# Fitting a minibinder to a sugar transporter subunit

A phenylalanine sits on a helix of the target, PTS sugar transporter subunit IIA from Cohaesibacter, with small glycine and alanine residues beside it. Nearby strands supply histidine and valines, and arginines and lysines lend the site positive charge.

Target sequence: MAIKVERESIWLDFPGTAREEIIQNICFKLKDIGKTDDPSGLYHDIMEREGLVSTFAGHDTAIPHVVTNHINGPALCFIRVAEPDLTWHGNSENVTFVVFSAVPKGEAAATIRAEQSKIFGALALLIRTPDVTSVWKVAEDAEVIQKSLNFTLT

Starting minibinder, 92 residues: GREEREADYRLLIRQAEKLQRYAEAALARRRASGSSSPLRDRLETLEFDLQLQKHMLELAIAASQPGDDPELVEKLRELKARAEELIAEIES

The two are predicted to dock like this:
Amino acid sequence: MAIKVERESIWLDFPGTAREEIIQNICFKLKDIGKTDDPSGLYHDIMEREGLVSTFAGHDTAIPHVVTNHINGPALCFIRVAEPDLTWHGNSENVTFVVFSAVPKGEAAATIRAEQSKIFGALALLIRTPDVTSVWKVAEDAEVIQKSLNFTLT
Amino acid sequence: GREEREADYRLLIRQAEKLQRYAEAALARRRASGSSSPLRDRLETLEFDLQLQKHMLELAIAASQPGDDPELVEKLRELKARAEELIAEIES
């Protein structure tokens, strides 16, 4: 699998002190980089998915994700949060990494969703690996993260 | 041990996939009678979640990482329950 994580999808020192604020800021960032035309609709769709079952994945990681009409194509984002005491829905353990995925609705996008779930799964699993994440916790440049992600994913 | 836990995970995934395929067929039959769009949305969300958990489990196994993760077991059980709920609603 030769999928690459783009530099513009790696966000470090990401602001927000609560899950809802993190998700809102994700939606604003996706608007800024042209991935959504409706950040408010995207936010509501993400929060609807969050209400089904928590996306806390353990190991300092949350994996919010959504199937939505409010995305201009698949989005996959690696996020290191700035808040040292961030928690996620239904859990008191800290979250340092957020791996976010959004994919389009509809039968025509089924192949896109299958491909994204494979890549997103690989990223979400890798964030739960302590040997890998120790480097990511201290990286000062998104390019360091990007290179290690692209090496691991290949 | 580990092999038994991995077999349990794979069984849960297979059960959820079977239920998802059944839901797809039931929804296709219901579409002929004219009202299925919100149920299609829920099926697509379930499919995405199932594929994600399957990939996470398979990658953890391939990387020789421990498969004894309570969060993973809970997510797999939840996927099965969601599939059963969706089928009940499709057939109601």

The structures here are computed rather than measured, so every effect on binding is a prediction.

That phenylalanine is the target's F120, and binder L52 initially rests against it. Along the same binder helix, the second, F48 reaches the target's strands, while D41, E44 and D49 pair with target K105, R113 and R49, respectively. Each variant is made from the best design so far and compared with it.

## Q51S, L52F and H55T

Would this variant be a stronger or a weaker candidate for binding? Weaker, the prediction says. Binder F52 adds target T55, I63 and H65 to its contacts, but the pose shifts, S51 loses the hydrogen bond to target S117, and binder T55 leaves S117 and K118 for F120. The new packing may not repay those losses.

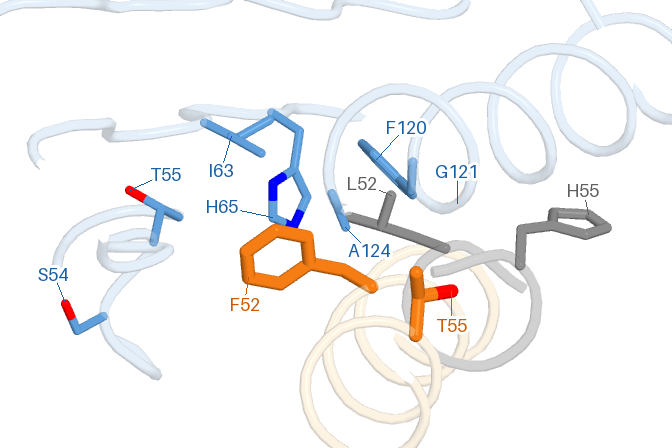
L52F and H55T near target I63, H65 and F120, with old side chains gray, new ones orange and target residues blue. Dashes in these pictures mark polar contacts in a single prediction; the text counts only contacts that most of the models share.

## Q51K, H55A and M56F

Is this variant worse at binding than the best design so far? Yes, it is predicted to be worse. Binder F56 reaches target A57 and I63, but K51 and A55 give up their predecessors' hold on target A114, S117 and K118, a plausible cost.

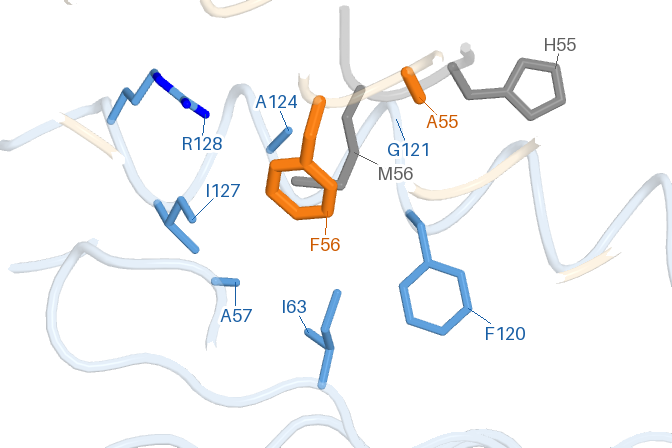
M56F and H55A near target A57, I63, G121 and A124.

## D41L and E44K

Do these swaps weaken binding? Yes, the predicted loss is large. The original acids pair with target K105 and R113, and the variant cannot be placed reliably. Removing both salt bridges and bringing a lysine toward positive charges probably explains it.

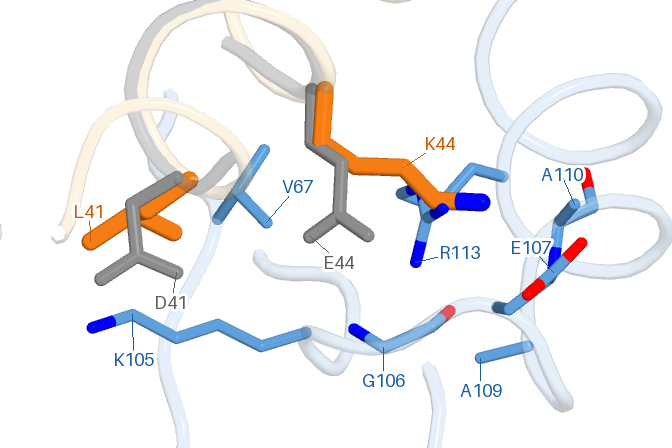
E44K and D41L, laid onto the earlier design's pose, near target K105, G106 and R113.

## F48L, D69P and R82V

Is the binder improved by these swaps? It appears not; modelled binding worsens. Binder L48 touches target F120 but loses the ring's contacts with H65, V67, V103 and R113. P69 forfeits a salt bridge to target R128. Moving binder R82's charge away from target R49 apparently cannot compensate.

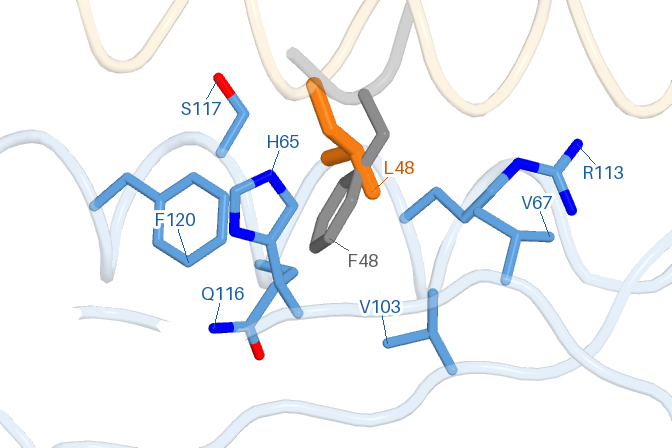
F48L among target H65, V67, V103 and F120.

## Q51M and L52F

Do these swaps compromise binding relative to the best design so far? Yes, they are expected to. Binder M51 touches target S117 without glutamine's hydrogen bond. F52 again spreads onto target I63 and H65, while binder H55 slips off target S117 and K118. A bulky residue at 52 may displace its neighbours.

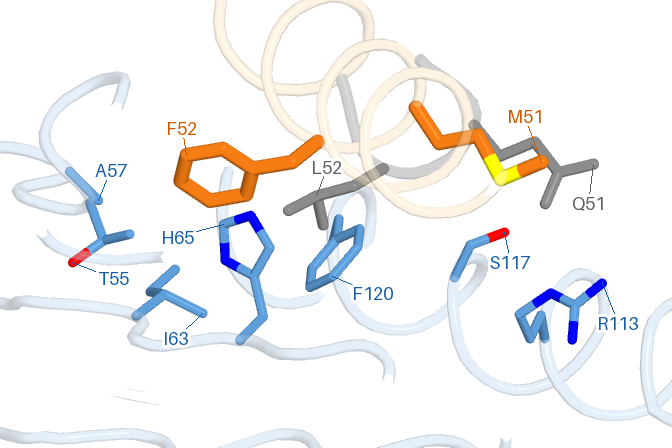
L52F and Q51M near target I63, H65, S117 and F120.

## F48L and E71K

What happens to affinity when these swaps enter the binder? Predicted affinity falls sharply. Binder K71 gains a hydrogen bond to target S92 and a salt bridge to E93. However, L48 leaves the target's strands, the pose moves, and binder E44 loses its bond to the backbone of target G106. Peripheral gains seem a poor trade for central contacts.

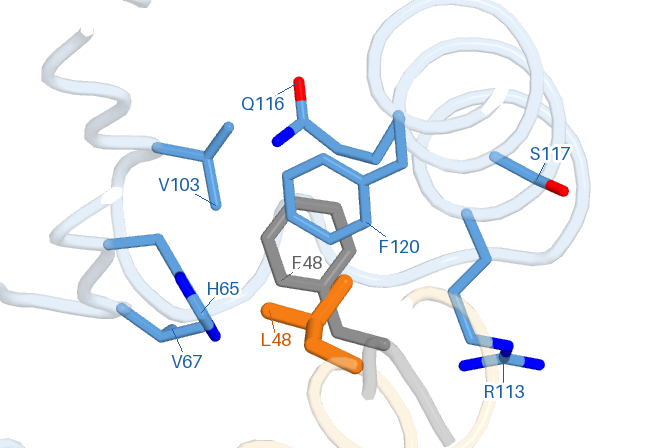
F48L near target V67, Q116 and F120.

## E71I and K75L

Would this variant be a stronger or a weaker binder? Neither; it is modelled as about equivalent. Binder I71 settles against target F56, which glutamate only grazes. L75 touches target S54 but loses lysine's hydrogen bond to its backbone. Gain and loss may cancel, and the starting design stays.

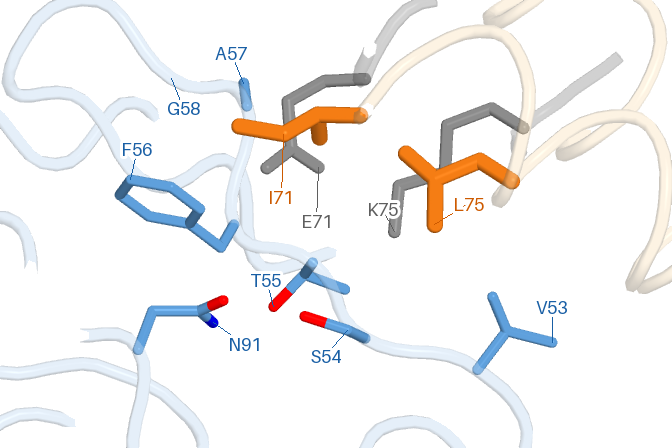
K75L and E71I near target V53, S54 and F56.

## F48V and D49Y

Is this variant worse at binding than the best design so far? Yes, far worse by prediction, with no dependable pose. Valine removes the ring that lies against target H65, V67 and V103. Tyrosine removes the acid that bonds to target R49 and H65. Either loss could be responsible.

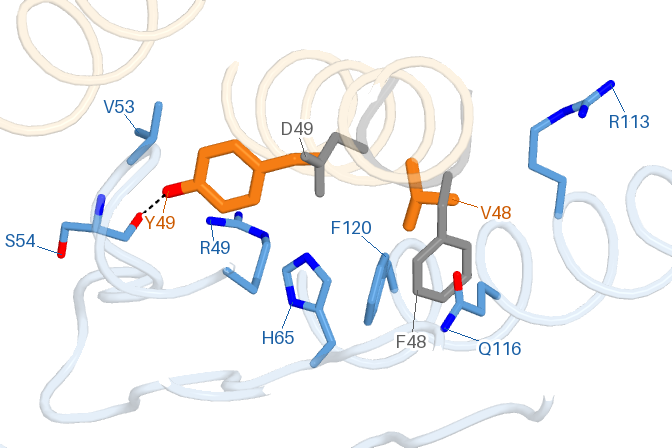
F48V and D49Y near target R49, H65 and F120.

## F48P, D49L and L59I

Do these swaps weaken binding? Yes, severely in the prediction, and the new contacts cannot be established. The same ring and acid disappear, and proline probably disturbs the binder's helix because it lacks a backbone hydrogen-bond donor. Any effect of changing L59, which touches target A122 and L125, is obscured.

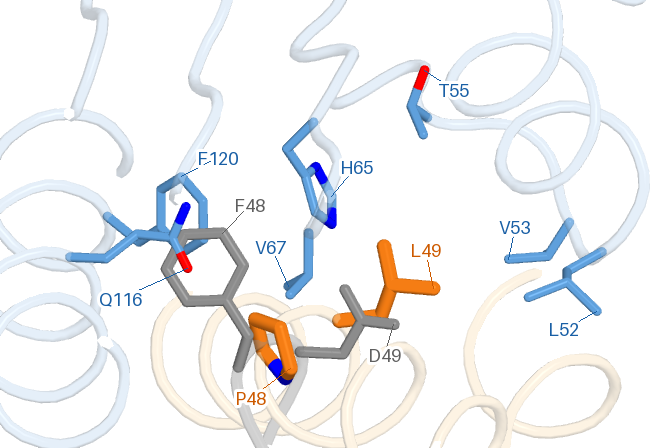
F48P and D49L near target H65, V67 and F120.

## E44V, L59Y and E78K

Is the binder improved by these swaps? It appears not; computed binding worsens greatly. Binder V44 can form neither the salt bridge to target R113 nor the hydrogen bond to G106. Y59 reaches target R128, and K78 keeps contact with target V53. The pose shifts and binder H55 leaves target S117 and K118, perhaps because tyrosine needs more room.

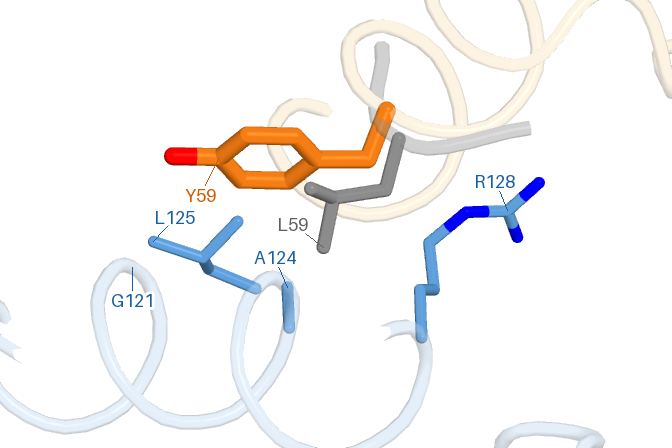
L59Y near target A124, L125 and R128, with the old binder laid onto the new pose.

## E44A, F48L and Q65S

Do these swaps compromise binding? Yes, according to the prediction. Binder A44 still touches target R113 but has no charge to pair with it, and L48 again misses the strands. In the shifted pose, binder D41 loses its salt bridge to target K105. A new hydrogen bond from S65 to target R128 seems insufficient compensation.

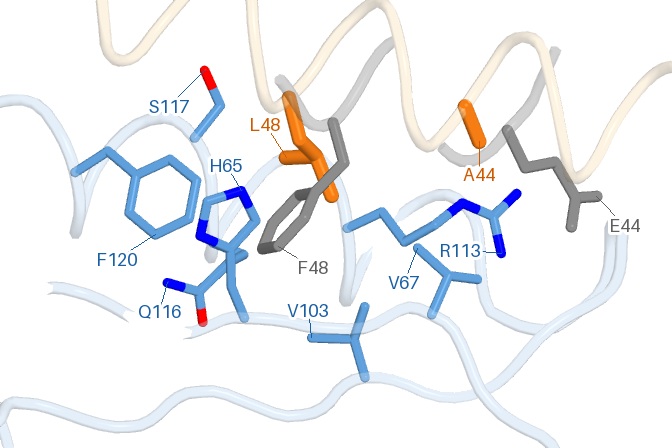
F48L and E44A near target H65, V67 and R113.

## F48I and L59A

What happens to affinity with these swaps? Predicted affinity rises greatly. Binder I48 contacts target V67, R113 and F120, while position 59 trades target A122 and L125 for A124 and R128. The pose changes, and D8 on the binder's first helix gains a hydrogen bond to target H59 and a salt bridge to R128.

The small alanine may let the binder settle so that another helix reaches the target, though neither swap is tested alone. Both are carried forward.

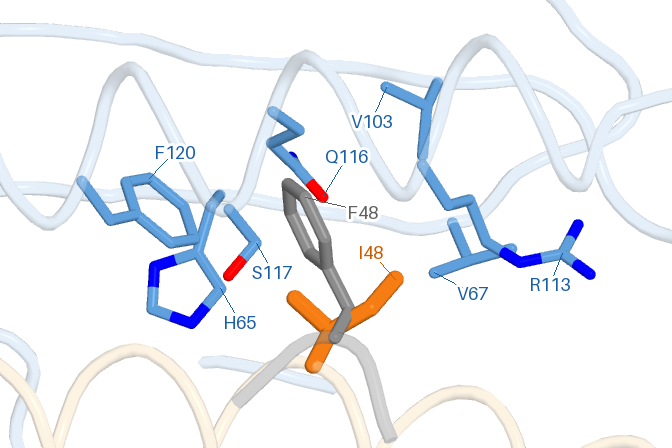
F48I near target V67, R113 and F120.

## I48F, L52A and K80L

Would this variant be a stronger or a weaker candidate for binding? Stronger, the prediction suggests. The restored binder F48 keeps isoleucine's partners and adds target H65, V103 and S117. A52 still touches target F120, and L80 has no lasting contact. Binder L11 and Q15 gain contacts with target A57 and S54, respectively, although Q51 loses its bond to target S117.

A broad ring at 48 and a small residue one turn later may fit around target F120 together. All three swaps are carried forward.

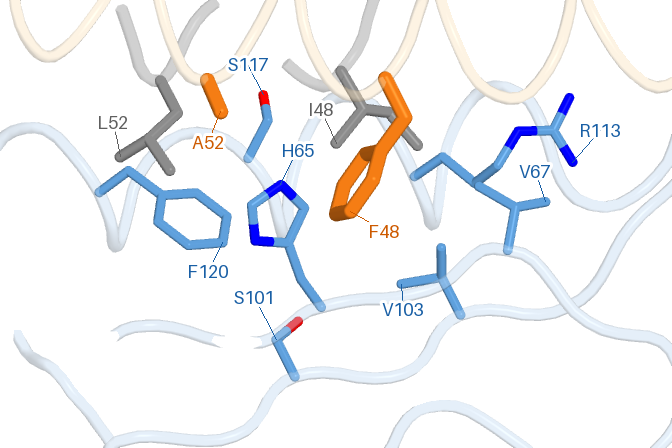
I48F and L52A near target H65, V103, S117 and F120.

## F48L, H55Y and M56L

Is this variant worse at binding than the best design so far? Yes, it is predicted to be much worse. Binder L48 loses target V103, R113 and F120. Y55 stays against target S117 without the hydrogen bond, and L56 leaves target I63 and F120 for A124. Thinner packing around F120 probably contributes.

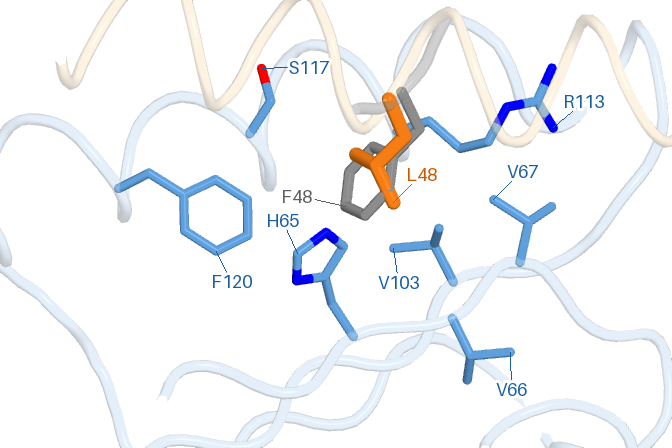
F48L among target H65, V67, V103 and F120.

## L11F, E44F and A59T

Do these swaps weaken binding? No, modelled binding looks unaffected. Binder F11 keeps leucine's partners, target F56 and A57. F44 loses glutamate's polar bonds but lies against target G106, E107 and R113, while T59 hydrogen-bonds to the backbone of target G121. These contacts may offset the lost salt bridge. The swaps are not kept.

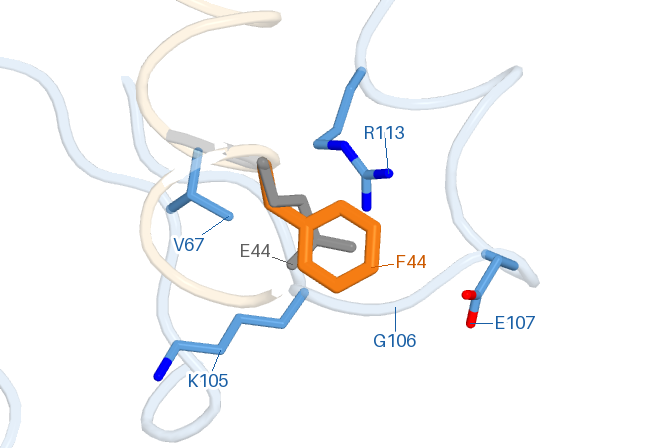
E44F near target G106, E107 and R113.

## D49E and H55N

Is the binder improved by these swaps? It appears not; predicted binding hardly changes. Binder E49 preserves the salt bridge to target R49 and the hydrogen bond to H65. N55 still bonds to target S117, now through its backbone too. Conserved chemistry probably explains the tie, and neither swap is kept.

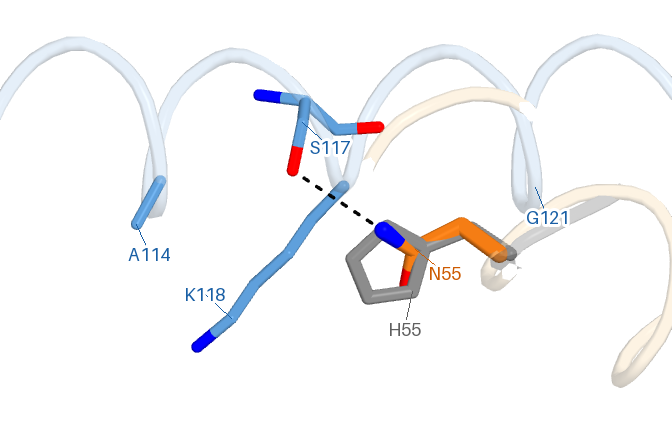
H55N near target S117 and K118.

## K18S and A52G

Do these swaps compromise binding relative to the best design so far? No, the variant is expected to match it. Binder S18 and G52 only graze target V53 and F120, respectively, where their predecessors sit snugly. The contacts do not explain why this costs so little. Neither swap is kept.

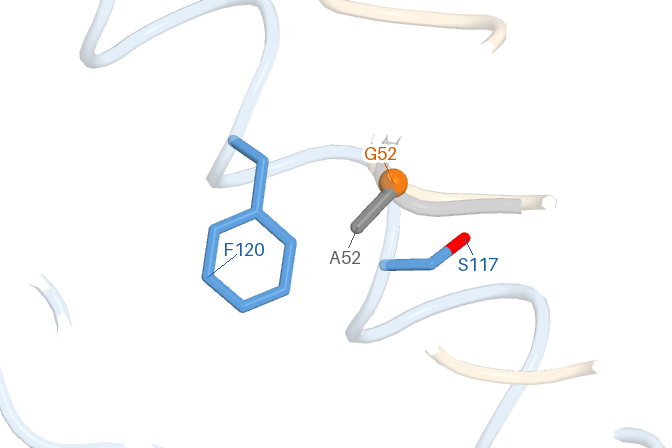
A52G near target S117 and F120.

## L46E and A60G

What happens to affinity when these swaps are introduced? Computed affinity holds steady. Binder position 46 loses a glancing contact with target L52, and G60, like alanine, only brushes target R128. Both positions seem too marginal to matter, and the swaps are not kept.

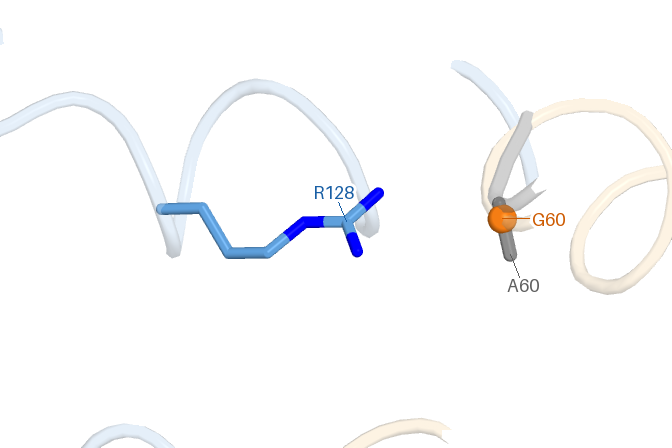
A60G beside target R128.

## What this target wants from a binder

The best design overall is the I48F, L52A and K80L variant, which is predicted to bind far better than the start. With F48 restored, its net swaps are L52A, L59A and K80L.

Final sequence: GREEREADYRLLIRQAEKLQRYAEAALARRRASGSSSPLRDRLETLEFDLQAQKHMLEAAIAASQPGDDPELVEKLRELLARAEELIAEIES

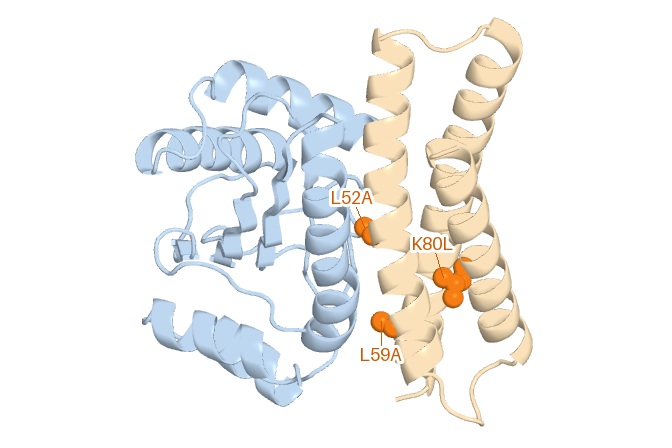
The whole final complex, with the target pale blue, the binder pale orange and side chains that differ from the start as orange spheres.

The predictions favor a second helix with phenylalanine at 48, spanning target H65, V67, V103 and F120, and small residues at 52 and 59. Isoleucine at 48, glycine at 52 and threonine at 59 also appear workable. Binder M56 adds nonpolar packing against target I63 and F120.

Around that core, they favor acids at 41 and 49, facing target K105 and R49, and histidine or asparagine at 55 to bond with target S117. Glutamate suits 44, though a variant with phenylalanine there holds level. The first helix extends the interface: D8 pairs with target R128, Q15 bonds to the target's loop backbone, and L11, K18, L19 and Y22 cover the stretch from target L52 to A57.

The predictions disfavor variants with leucine, valine or proline at 48, an uncharged residue at 49, an aromatic ring at 52 or 59, or lysine, valine or alanine at 44. Each of these arrives with other swaps, so its individual cost remains an inference.